The target is the RNA-binding protein KhpA from unclassified Candidatus Dependentiae.

Target sequence: MVEKLLEYLVKQLVTQPESVMVSSVEADGKCTIQVRVAQQDIARVIGSEGRILRSLRTMGGVSGALKNKEIVVEILK

Starting antibody Fv, with each chain numbered sequentially: VH: QVQLQQSGPGLVKPSQTLSLTCTVAGGSISFSGYIWSWIRQPAGKGLEWIGRIDYSGSTDYNPSLKSRVTISVDTSKNQFSLRLSSVTAEDTAVYYCARGVALSAILYGLFRVWGKGTTVTVSS VL: AIRMTQSPSSLSASVGDRVTITCQASQDVDIWLNWYQQKPGKAPKLLIYVASGLQTGVPSRFSGSGFGTDFTFTISSLQPEDIATYYCQQTDSILPTFGQGTKLEIK

Modelled complex:
């Protein structure tokens, strides 16, 4: 669920939305949501002083708290 | 808007300890989203990162200075400080404090907010 | 430590010129490269983050590109207020390091 929300939001931020991929990996009792974008779009997803990436991670954290699990969001190139 | 206000003496004698303080105004040093660094610049030269500290007191130091550097944080005063021991003339520089982003290690050194700098001269 | 080498060390250009500064890292730093502007007597100012991100409030004539070891900073049309020294900085390692600087002057 949160993966689809993050995918939608990231697609609005980037220049190559067709290159956006969101997947999840479970390991060590946590879920890592991996966001892949075109290399030229990584700065856009991070945002000024990391503000965009912080917001994406907050959304993951809230979703994790509601589901009683640890969710971490990371950017892959 | 956040400002970093620097204080400390501008003249230090050889072998003494250089001590500088950076006060955060318009924001909180207790916020876990930021990490705080000291950087120095000798006259007419480039920038050298000295070290950093987060709100919990966790530090990382430049290996070239590590034996002489202590960075500390005082959250009640909204301050972090630099101590550099056993100074020589080679420690003469402008010293800056700066704010980094604690979100990820690759952003720790992303410095949007800087103090105005303190010129420190090490001289007999 | 990752050594950052800028080219040229200094340059002189006319208002309106396109200015290009390069930065080479001694090892692969991916895209974790920032650019700062420093005017005499002032602290550095962040212009470009993560190779190509334009910091809020920075004019669009400034841009950056590159990855790995080779990075480029460009001023598309030089303005008089762009007189400064420019520094690249890698943050791939926990020990951030800066280039030696490029001093930019107006002819």
């Amino acid at each position: 669920m949160v993966e689809k929300l993050l995918e939608y939001l990231v697609k609005q931020l980037v220049t190559q939305p067709e290159s956006v991929m969101v997947s999840s990996v479970e390991a060590d009792g946590k879920c890592t949501i991996q966001v892949r974008v075109a290399q030229q779009d990584i700065a856009r997803v991070i945002g000024s002083e990391g503000r965009i990436l912080r917001s994406l991670r907050t959304m993951g954290g809230v979703s994790g708290a509601l589901k009683n699990k640890e969710i971490v969001v990371e950017i892959l190139k | 808007q956040v400002q970093l206000q620097q204080s400390g003496p501008g003249l230090v004698k050889p072998s003494q300890t250089l001590s500088l303080t950076c006060t955060v105004a318009g924001g909180s040093i207790s916020f876990s989203g930021y990490i705080w660094s000291w950087i120095r610049q000798p006259a007419g030269k480039g920038l050298e990162w000295i070290g950093r500290i987060d709100y919990s007191g966790s530090t990382d130091y430049n290996p070239s200075l590590k034996s002489r550097v202590t960075i500390s944080v005082d959250t009640s005063k909204n301050q972090f400080s630099l101590r550099l021991s056993s100074v020589t003339a080679e420690d003469t520089a402008v010293y800056y404090c700066a704010r980094g982003v604690a979100l990820s290690a690759i952003l720790y050194g992303l410095f949007r907010v800087w103090g105005k700098g303190t010129t420190v001269t090490v001289s007999s | 430590a990752i050594r950052m080498t800028q080219s040229p060390s200094s340059l002189s250009a006319s208002v309106g010129d396109r200015v290009t500064i390069t930065c080479q890292a001694s090892q692969d730093v991916d895209i974790w490269l920032n650019w700062y502007q420093q005017k005499p007597g002032k602290a550095p100012k962040l212009l470009i983050y993560v190779a190509s991100g334009l910091q809020t409030g920075v004019p669009s004539r400034f841009s950056g590109s590159g990855f790995g070891t080779d990075f480029t900073f460009t001023i598309s049309s030089l303005q008089p207020e762009d007189i400064a020294t420019y520094y690249c900085q890698q943050t791939d390692s926990i020990l951030p390091t800066f280039g030696q600087g490029t001093k930019l002057e107006i002819k």

All structures and changes in binding described here come from computational prediction, with nothing measured in the lab.

What happens when the starting design receives heavy-chain F31V and L103I together with light-chain I31A? Predicted affinity rises, and this design becomes the incumbent, the best so far on which new replacements are made. In CDR-H3, I103 keeps leucine's contacts with target G50, L53 and R54 and its backbone hydrogen bond to R57, but no longer rests against R57. Heavy-chain V31 gives up a faint touch on target R54. Light-chain A31 leaves target Q39 but stays on I42, which light-chain W32, V50 and F67 now also reach, while light-chain T56 loses its hydrogen bond to target S48. Closer gathering around I42 may help, though no single replacement can take the credit.

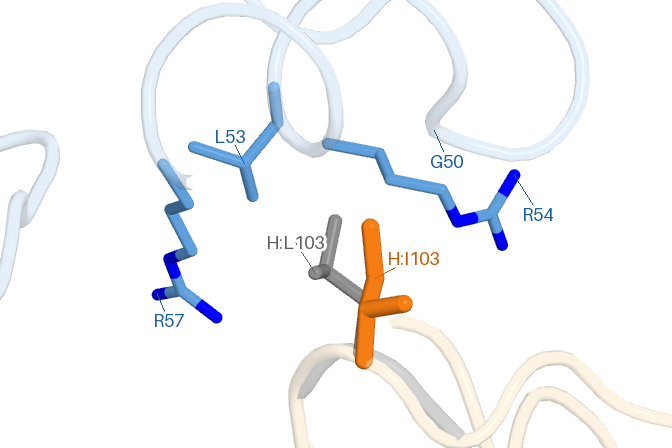
Heavy-chain L103I beside target G50, L53, R54 and R57, with the old side chain gray, the new one orange and target residues blue. Throughout, dashed lines are the polar contacts of just the one model drawn; a bond that most other predictions lack is treated as absent in the text.

How does the incumbent take heavy-chain I103V with light-chain S52N and G53Y? Predicted affinity falls sharply, and no reliable binding arrangement emerges. Valine has one carbon fewer to offer target G50, L53 and R54. The two CDR-L2 residues only graze target A43, and tyrosine may be too large for a glycine's place.

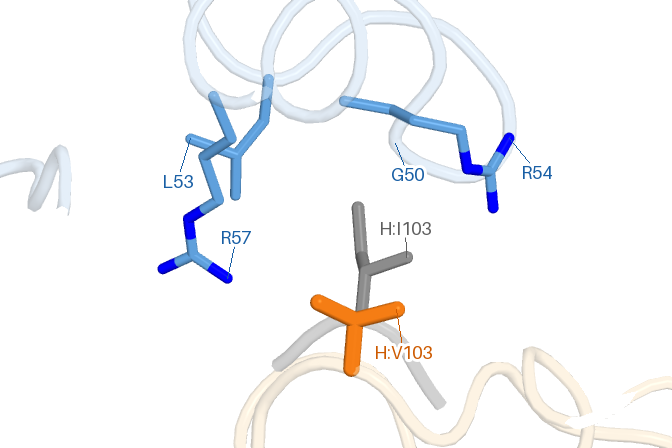
Heavy-chain I103V, laid onto the incumbent's pose, with target G50, L53, R54 and R57.

What comes of heavy-chain R112K with light-chain A31F and Y49H? The modelled interface deteriorates badly, leaving the antibody's placement uncertain. In the incumbent, CDR-H3 R112 forms a salt bridge with target E49, A31 meets target I42, and framework Y49 lies against target G47 and S48, hydrogen bonding to the S48 backbone. Lysine keeps the charge and histidine keeps a ring, but both are shorter and may miss their partners.

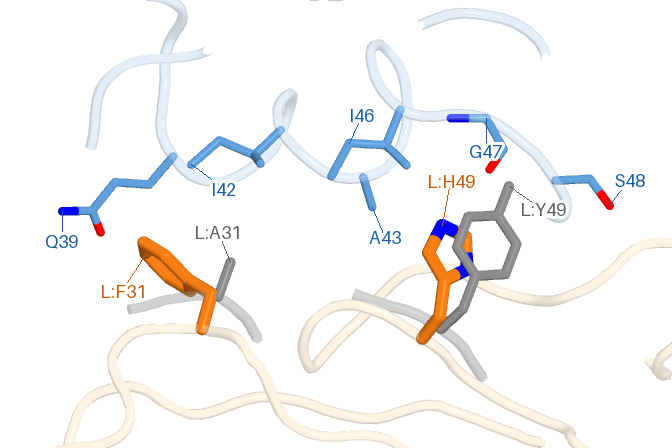
Light-chain Y49H and A31F with target Q39, I42, A43, I46, G47 and S48.

What if CDR-H3 takes heavy-chain I103M, S104P and L110Y? The combination is predicted to be very harmful. M103 touches target L53, R54 and R57, but loses G50 and the backbone hydrogen bond to R57. P104 only brushes R57, while Y110 makes fuller contact with target E49 than leucine did. Proline may reshape the loop, and the added contact evidently does not compensate.

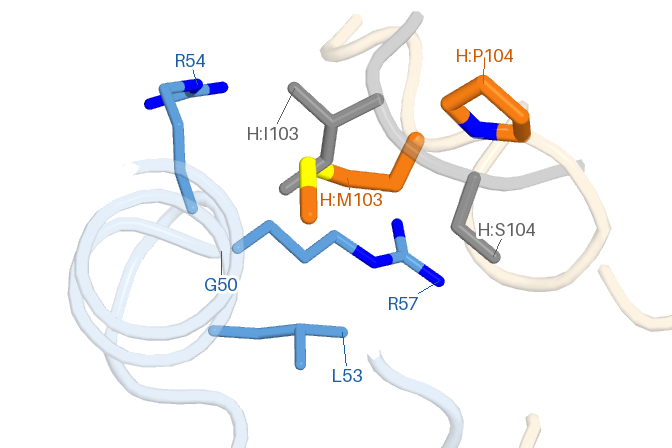
Heavy-chain I103M and S104P with target G50, L53, R54 and R57.

How do heavy-chain L107S and R112P fare alongside light-chain D30R? Predicted affinity decreases. S107 loses leucine's hydrophobic contact with target I46, and P112 still touches target E49 but cannot form a salt bridge. In CDR-L1, R30 replaces a salt bridge to target K77 with two neighbouring positive charges. The antibody shifts, gaining heavy-chain contacts with target G50, R54 and R57 but losing others, including the bridge from heavy-chain R99 to E49. The broken charge pairs are a plausible cause.

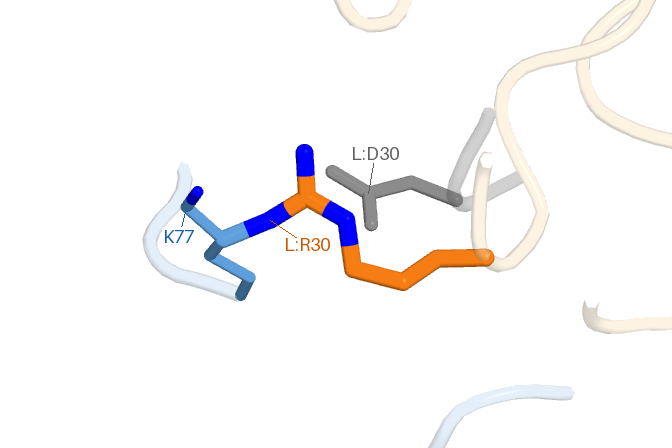
Light-chain D30R beside target K77.

What does heavy-chain I103H do alone? Predicted affinity drops steeply, and the complex cannot be modelled with confidence. Isoleucine lies against target G50, L53 and R54, a surface formed partly by the hydrocarbon portion of an arginine. A flat, polar ring probably suits that surface poorly, and the positive charges of target R54 and R57 offer histidine little in return.

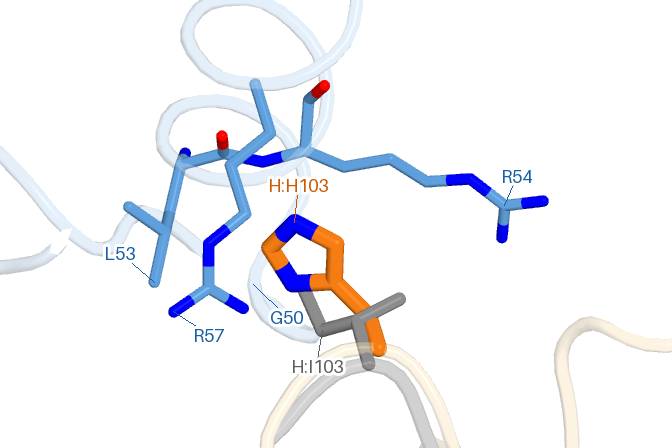
Heavy-chain I103H with target G50, L53, R54 and R57.

What follows from heavy-chain V101H and I103Y with light-chain T56S? The modelled interface deteriorates severely, with no dependable pose. Rings replace two compact CDR-H3 side chains, V101 against target E49 and I103 against target G50, L53 and R54. Crowding there seems likelier to matter than trimming T56, which scarcely reaches target S48, but the effects are not separated.

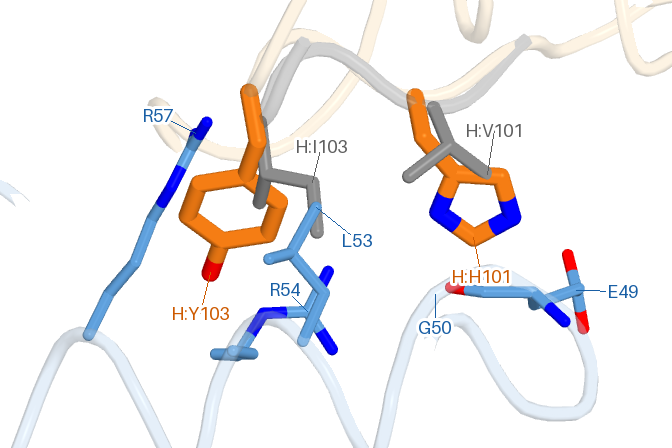
Heavy-chain I103Y and V101H, laid onto the incumbent's pose, with target E49, G50, L53, R54 and R57.

What is the effect of light-chain V50S by itself? It is predicted to be strongly harmful, and the pose becomes uncertain. This CDR-L2 valine covers target I42, A43 and I46, a hydrophobic patch on a helix. Serine probably covers too little of it and brings a hydroxyl to a nonpolar surface.

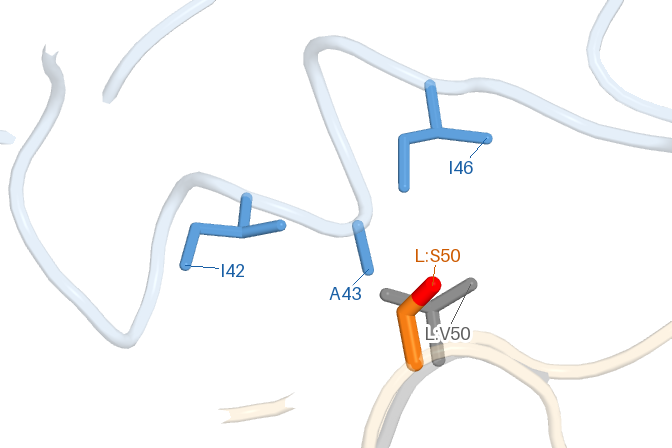
Light-chain V50S with target I42, A43 and I46.

How does the design respond to heavy-chain L107W? Predicted affinity falls a long way, and no trustworthy complex is obtained. L107 gives CDR-H3 a hydrophobic contact with target I46. Tryptophan is also hydrophobic, but its broad, rigid rings may not fit where leucine does.

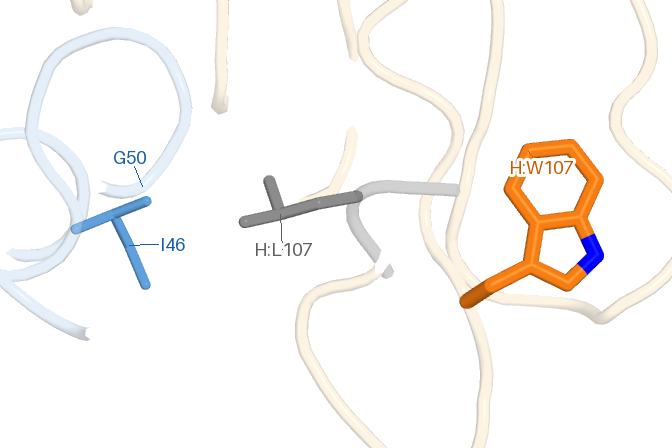
Heavy-chain L107W, laid onto the incumbent's pose, with target I46 and G50.

What about heavy-chain S104L, L107I and R112K together? Predicted affinity decreases greatly, with the binding mode unresolved. Leucine adds bulk where S104 skims target L53 and R57, isoleucine moves the branch point of the side chain facing target I46, and lysine alters the group paired with target E49. Two of these replacements look conservative, but any of the three could be responsible.

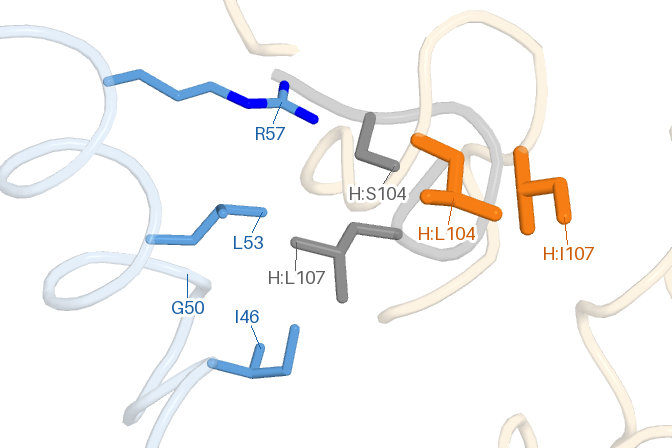
Heavy-chain S104L and L107I, laid onto the incumbent's pose, with target I46, G50, L53 and R57.

Where do light-chain Y49F, G53R and T56R lead? The modelled interface deteriorates markedly, and the antibody finds no convincing position. Phenylalanine lacks the hydroxyl with which Y49 can bond to the backbone of target S48. The arginines replace small residues at the fringe of target A43 and S48, adding bulk and positive charge that an already arginine-rich surface may resist.

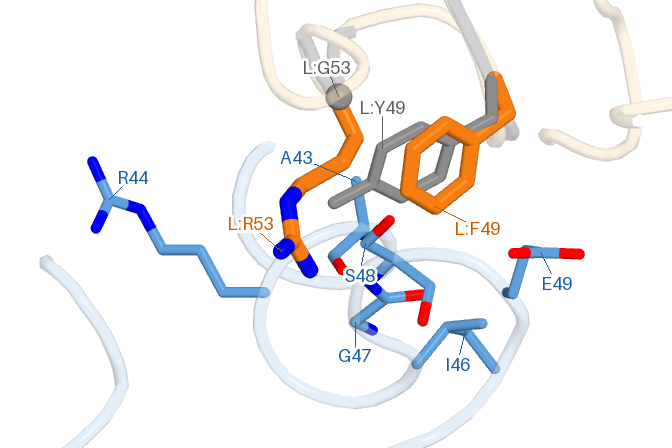
Light-chain Y49F and G53R, laid onto the incumbent's pose, with target A43, R44, I46, G47, S48 and E49.

What happens with light-chain V50L alone? Predicted affinity falls heavily, and the docking is unreliable. Leucine preserves valine's hydrophobic character opposite target I42, A43 and I46, but reaches farther and branches differently. Taken with the serine result, this suggests that the patch selects for valine's size and shape.

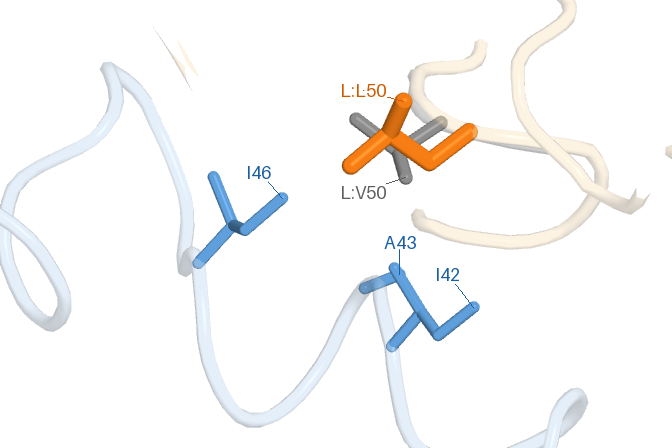
Light-chain V50L with target I42, A43 and I46.

What does heavy-chain V101S bring? This replacement is predicted to be very harmful, with no settled pose. Valine rests against target E49, near the salt bridges from heavy-chain R99 and R112. Serine could in principle hydrogen bond to a glutamate, so the result suggests that nonpolar contact, or valine's influence on loop shape, matters more here.

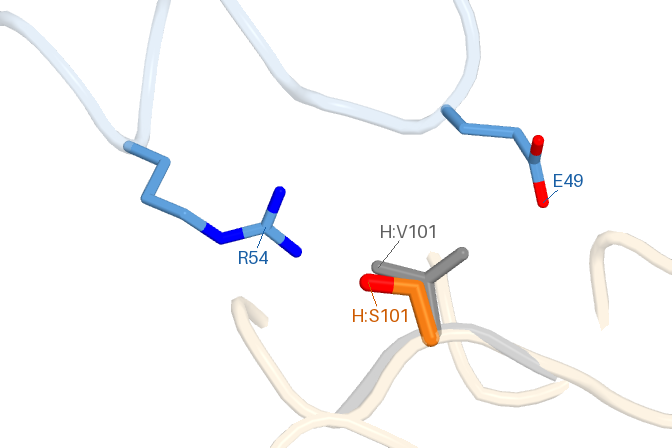
Heavy-chain V101S, laid onto the incumbent's pose, with target E49 and R54.

How does heavy-chain L107D turn out? Predicted affinity decreases sharply, and the pose is left in doubt. Aspartate puts a negative charge where leucine meets target I46, and burying it would probably be costly. Serine here was part of a milder setback, so removal of the leucine contact may not be the whole explanation.

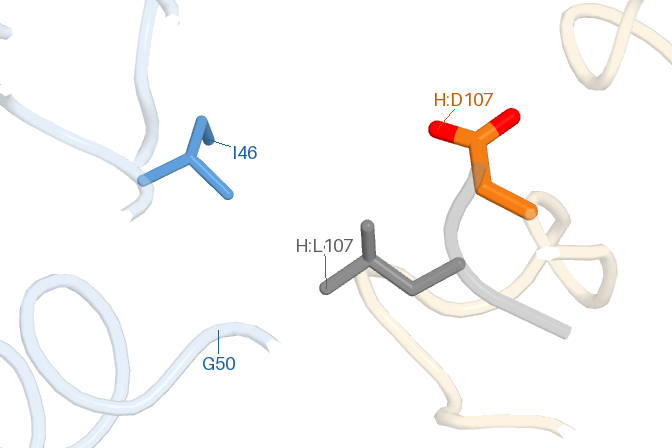
Heavy-chain L107D, laid onto the incumbent's pose, with target I46 and G50.

What results from heavy-chain G33P, R99S and V101L? The modelled interface deteriorates drastically, and no clear arrangement remains. Serine cannot preserve the salt bridge from R99 to target E49, and leucine enlarges the side chain resting on that same glutamate. Proline also stiffens CDR-H1 where G33 lightly meets target R54. The missing charge is a reasonable suspect, though it is not tested alone.

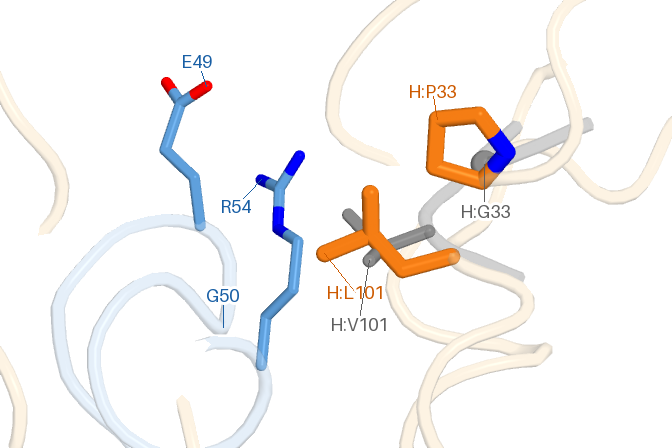
Heavy-chain V101L and G33P with target E49, G50 and R54.

What does light-chain A31L do on its own? Predicted affinity increases, and this design becomes the incumbent. Alanine touches only target I42, whereas leucine spans Q39, I42 and K77, plausibly filling space between the helix and the nearby loop. Light-chain Y49 regains target A43 and T56 regains its hydrogen bond to target S48. The gain comes despite light-chain V50 and F67 leaving I42, light-chain D30 keeping only its salt bridge to K77, and heavy-chain R112 approaching the like charge of target R51.

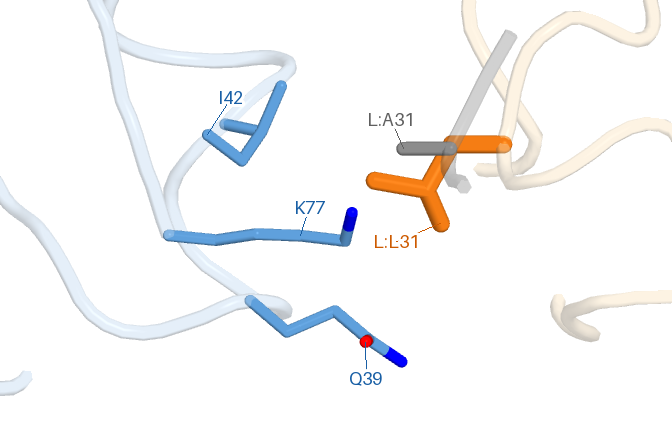
Light-chain A31L with target Q39, I42 and K77.

How does this incumbent handle heavy-chain Y34R with light-chain L31F and L54F? Predicted affinity falls steeply, and no credible pose is found. Y34 in CDR-H1 just reaches target E49 and R54, so arginine could meet either attraction or repulsion, while L54 has no stable target contact. Phenylalanine may be too bulky for leucine's place among target Q39, I42 and K77, although both designs containing it carry other replacements.

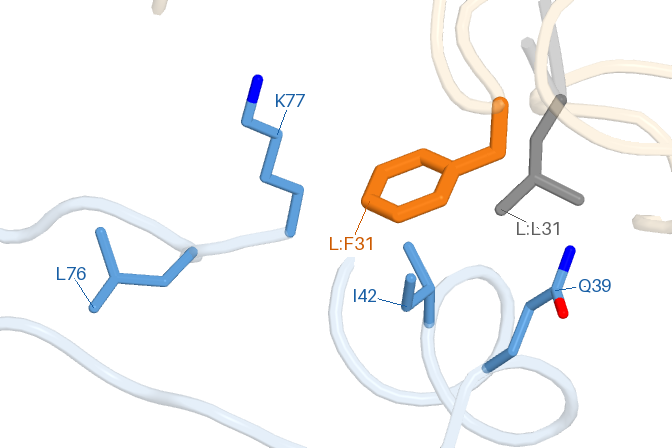
Light-chain L31F with target Q39, I42, L76 and K77.

What is the effect of heavy-chain I103T and L107P with light-chain D30N? Together they are predicted to be severely harmful, leaving the complex poorly defined. Threonine brings polarity to the contact with target G50, L53 and R54. Proline constrains CDR-H3 and removes the leucine facing target I46, and asparagine lacks the charge that pairs with target K77. Each could plausibly contribute.

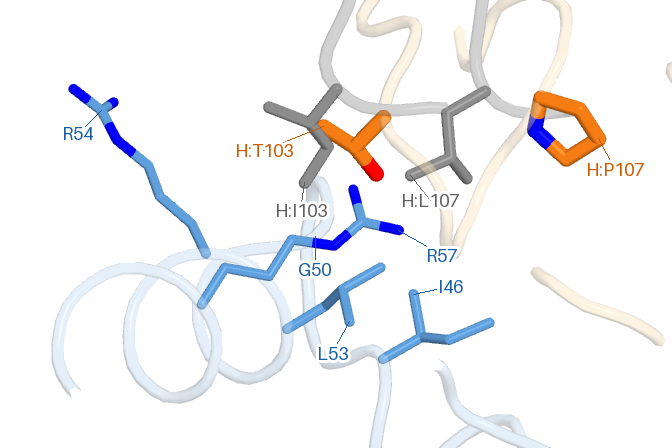
Heavy-chain I103T and L107P, laid onto the incumbent's pose, with target I46, G50, L53, R54 and R57.

The best design overall is the one produced by light-chain A31L. It differs from the start by heavy-chain F31V and L103I and light-chain I31L, and has much higher predicted affinity and a confidently modelled interface.

Its sequence is: VH: QVQLQQSGPGLVKPSQTLSLTCTVAGGSISVSGYIWSWIRQPAGKGLEWIGRIDYSGSTDYNPSLKSRVTISVDTSKNQFSLRLSSVTAEDTAVYYCARGVAISAILYGLFRVWGKGTTVTVSS VL: AIRMTQSPSSLSASVGDRVTITCQASQDVDLWLNWYQQKPGKAPKLLIYVASGLQTGVPSRFSGSGFGTDFTFTISSLQPEDIATYYCQQTDSILPTFGQGTKLEIK

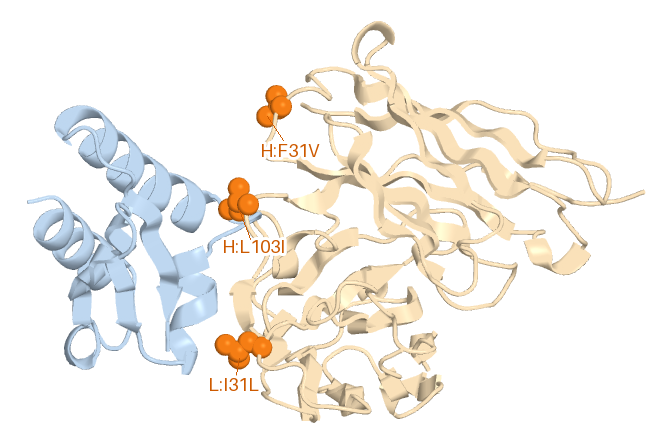
The whole final complex, with the target pale blue, the antibody pale orange and the side chains that differ from the start as orange spheres.

Against this target, the predictions favor closely fitted aliphatic side chains on the helical surfaces. Light-chain V50 and heavy-chain L107 cover the patch around target A43 and I46, and light-chain W32 meets I42. Heavy-chain I103 lies on target G50, L53 and R54, with its backbone bonded to R57. At light-chain 31, leucine is preferred to alanine and links target Q39, I42 and K77, with framework F67 alongside.

On the target's loops, the favored design supplies matching charges and hydrogen bonds. Heavy-chain R99 and R112 pair with E49, against which heavy-chain V101 also rests. Light-chain D30 pairs with K77, and light-chain Y49 and T56 bond to S48. Support for these polar partners is less direct, since they are only replaced in combinations.

The clearest things to avoid, according to the predictions, are polar or charged side chains at heavy-chain 101, 103 and 107 or light-chain 50, and extra bulk at heavy-chain 107 or light-chain 50, where even leucine for valine is costly. Designs that break the salt bridges or put proline in CDR-H3 also fare poorly in the models.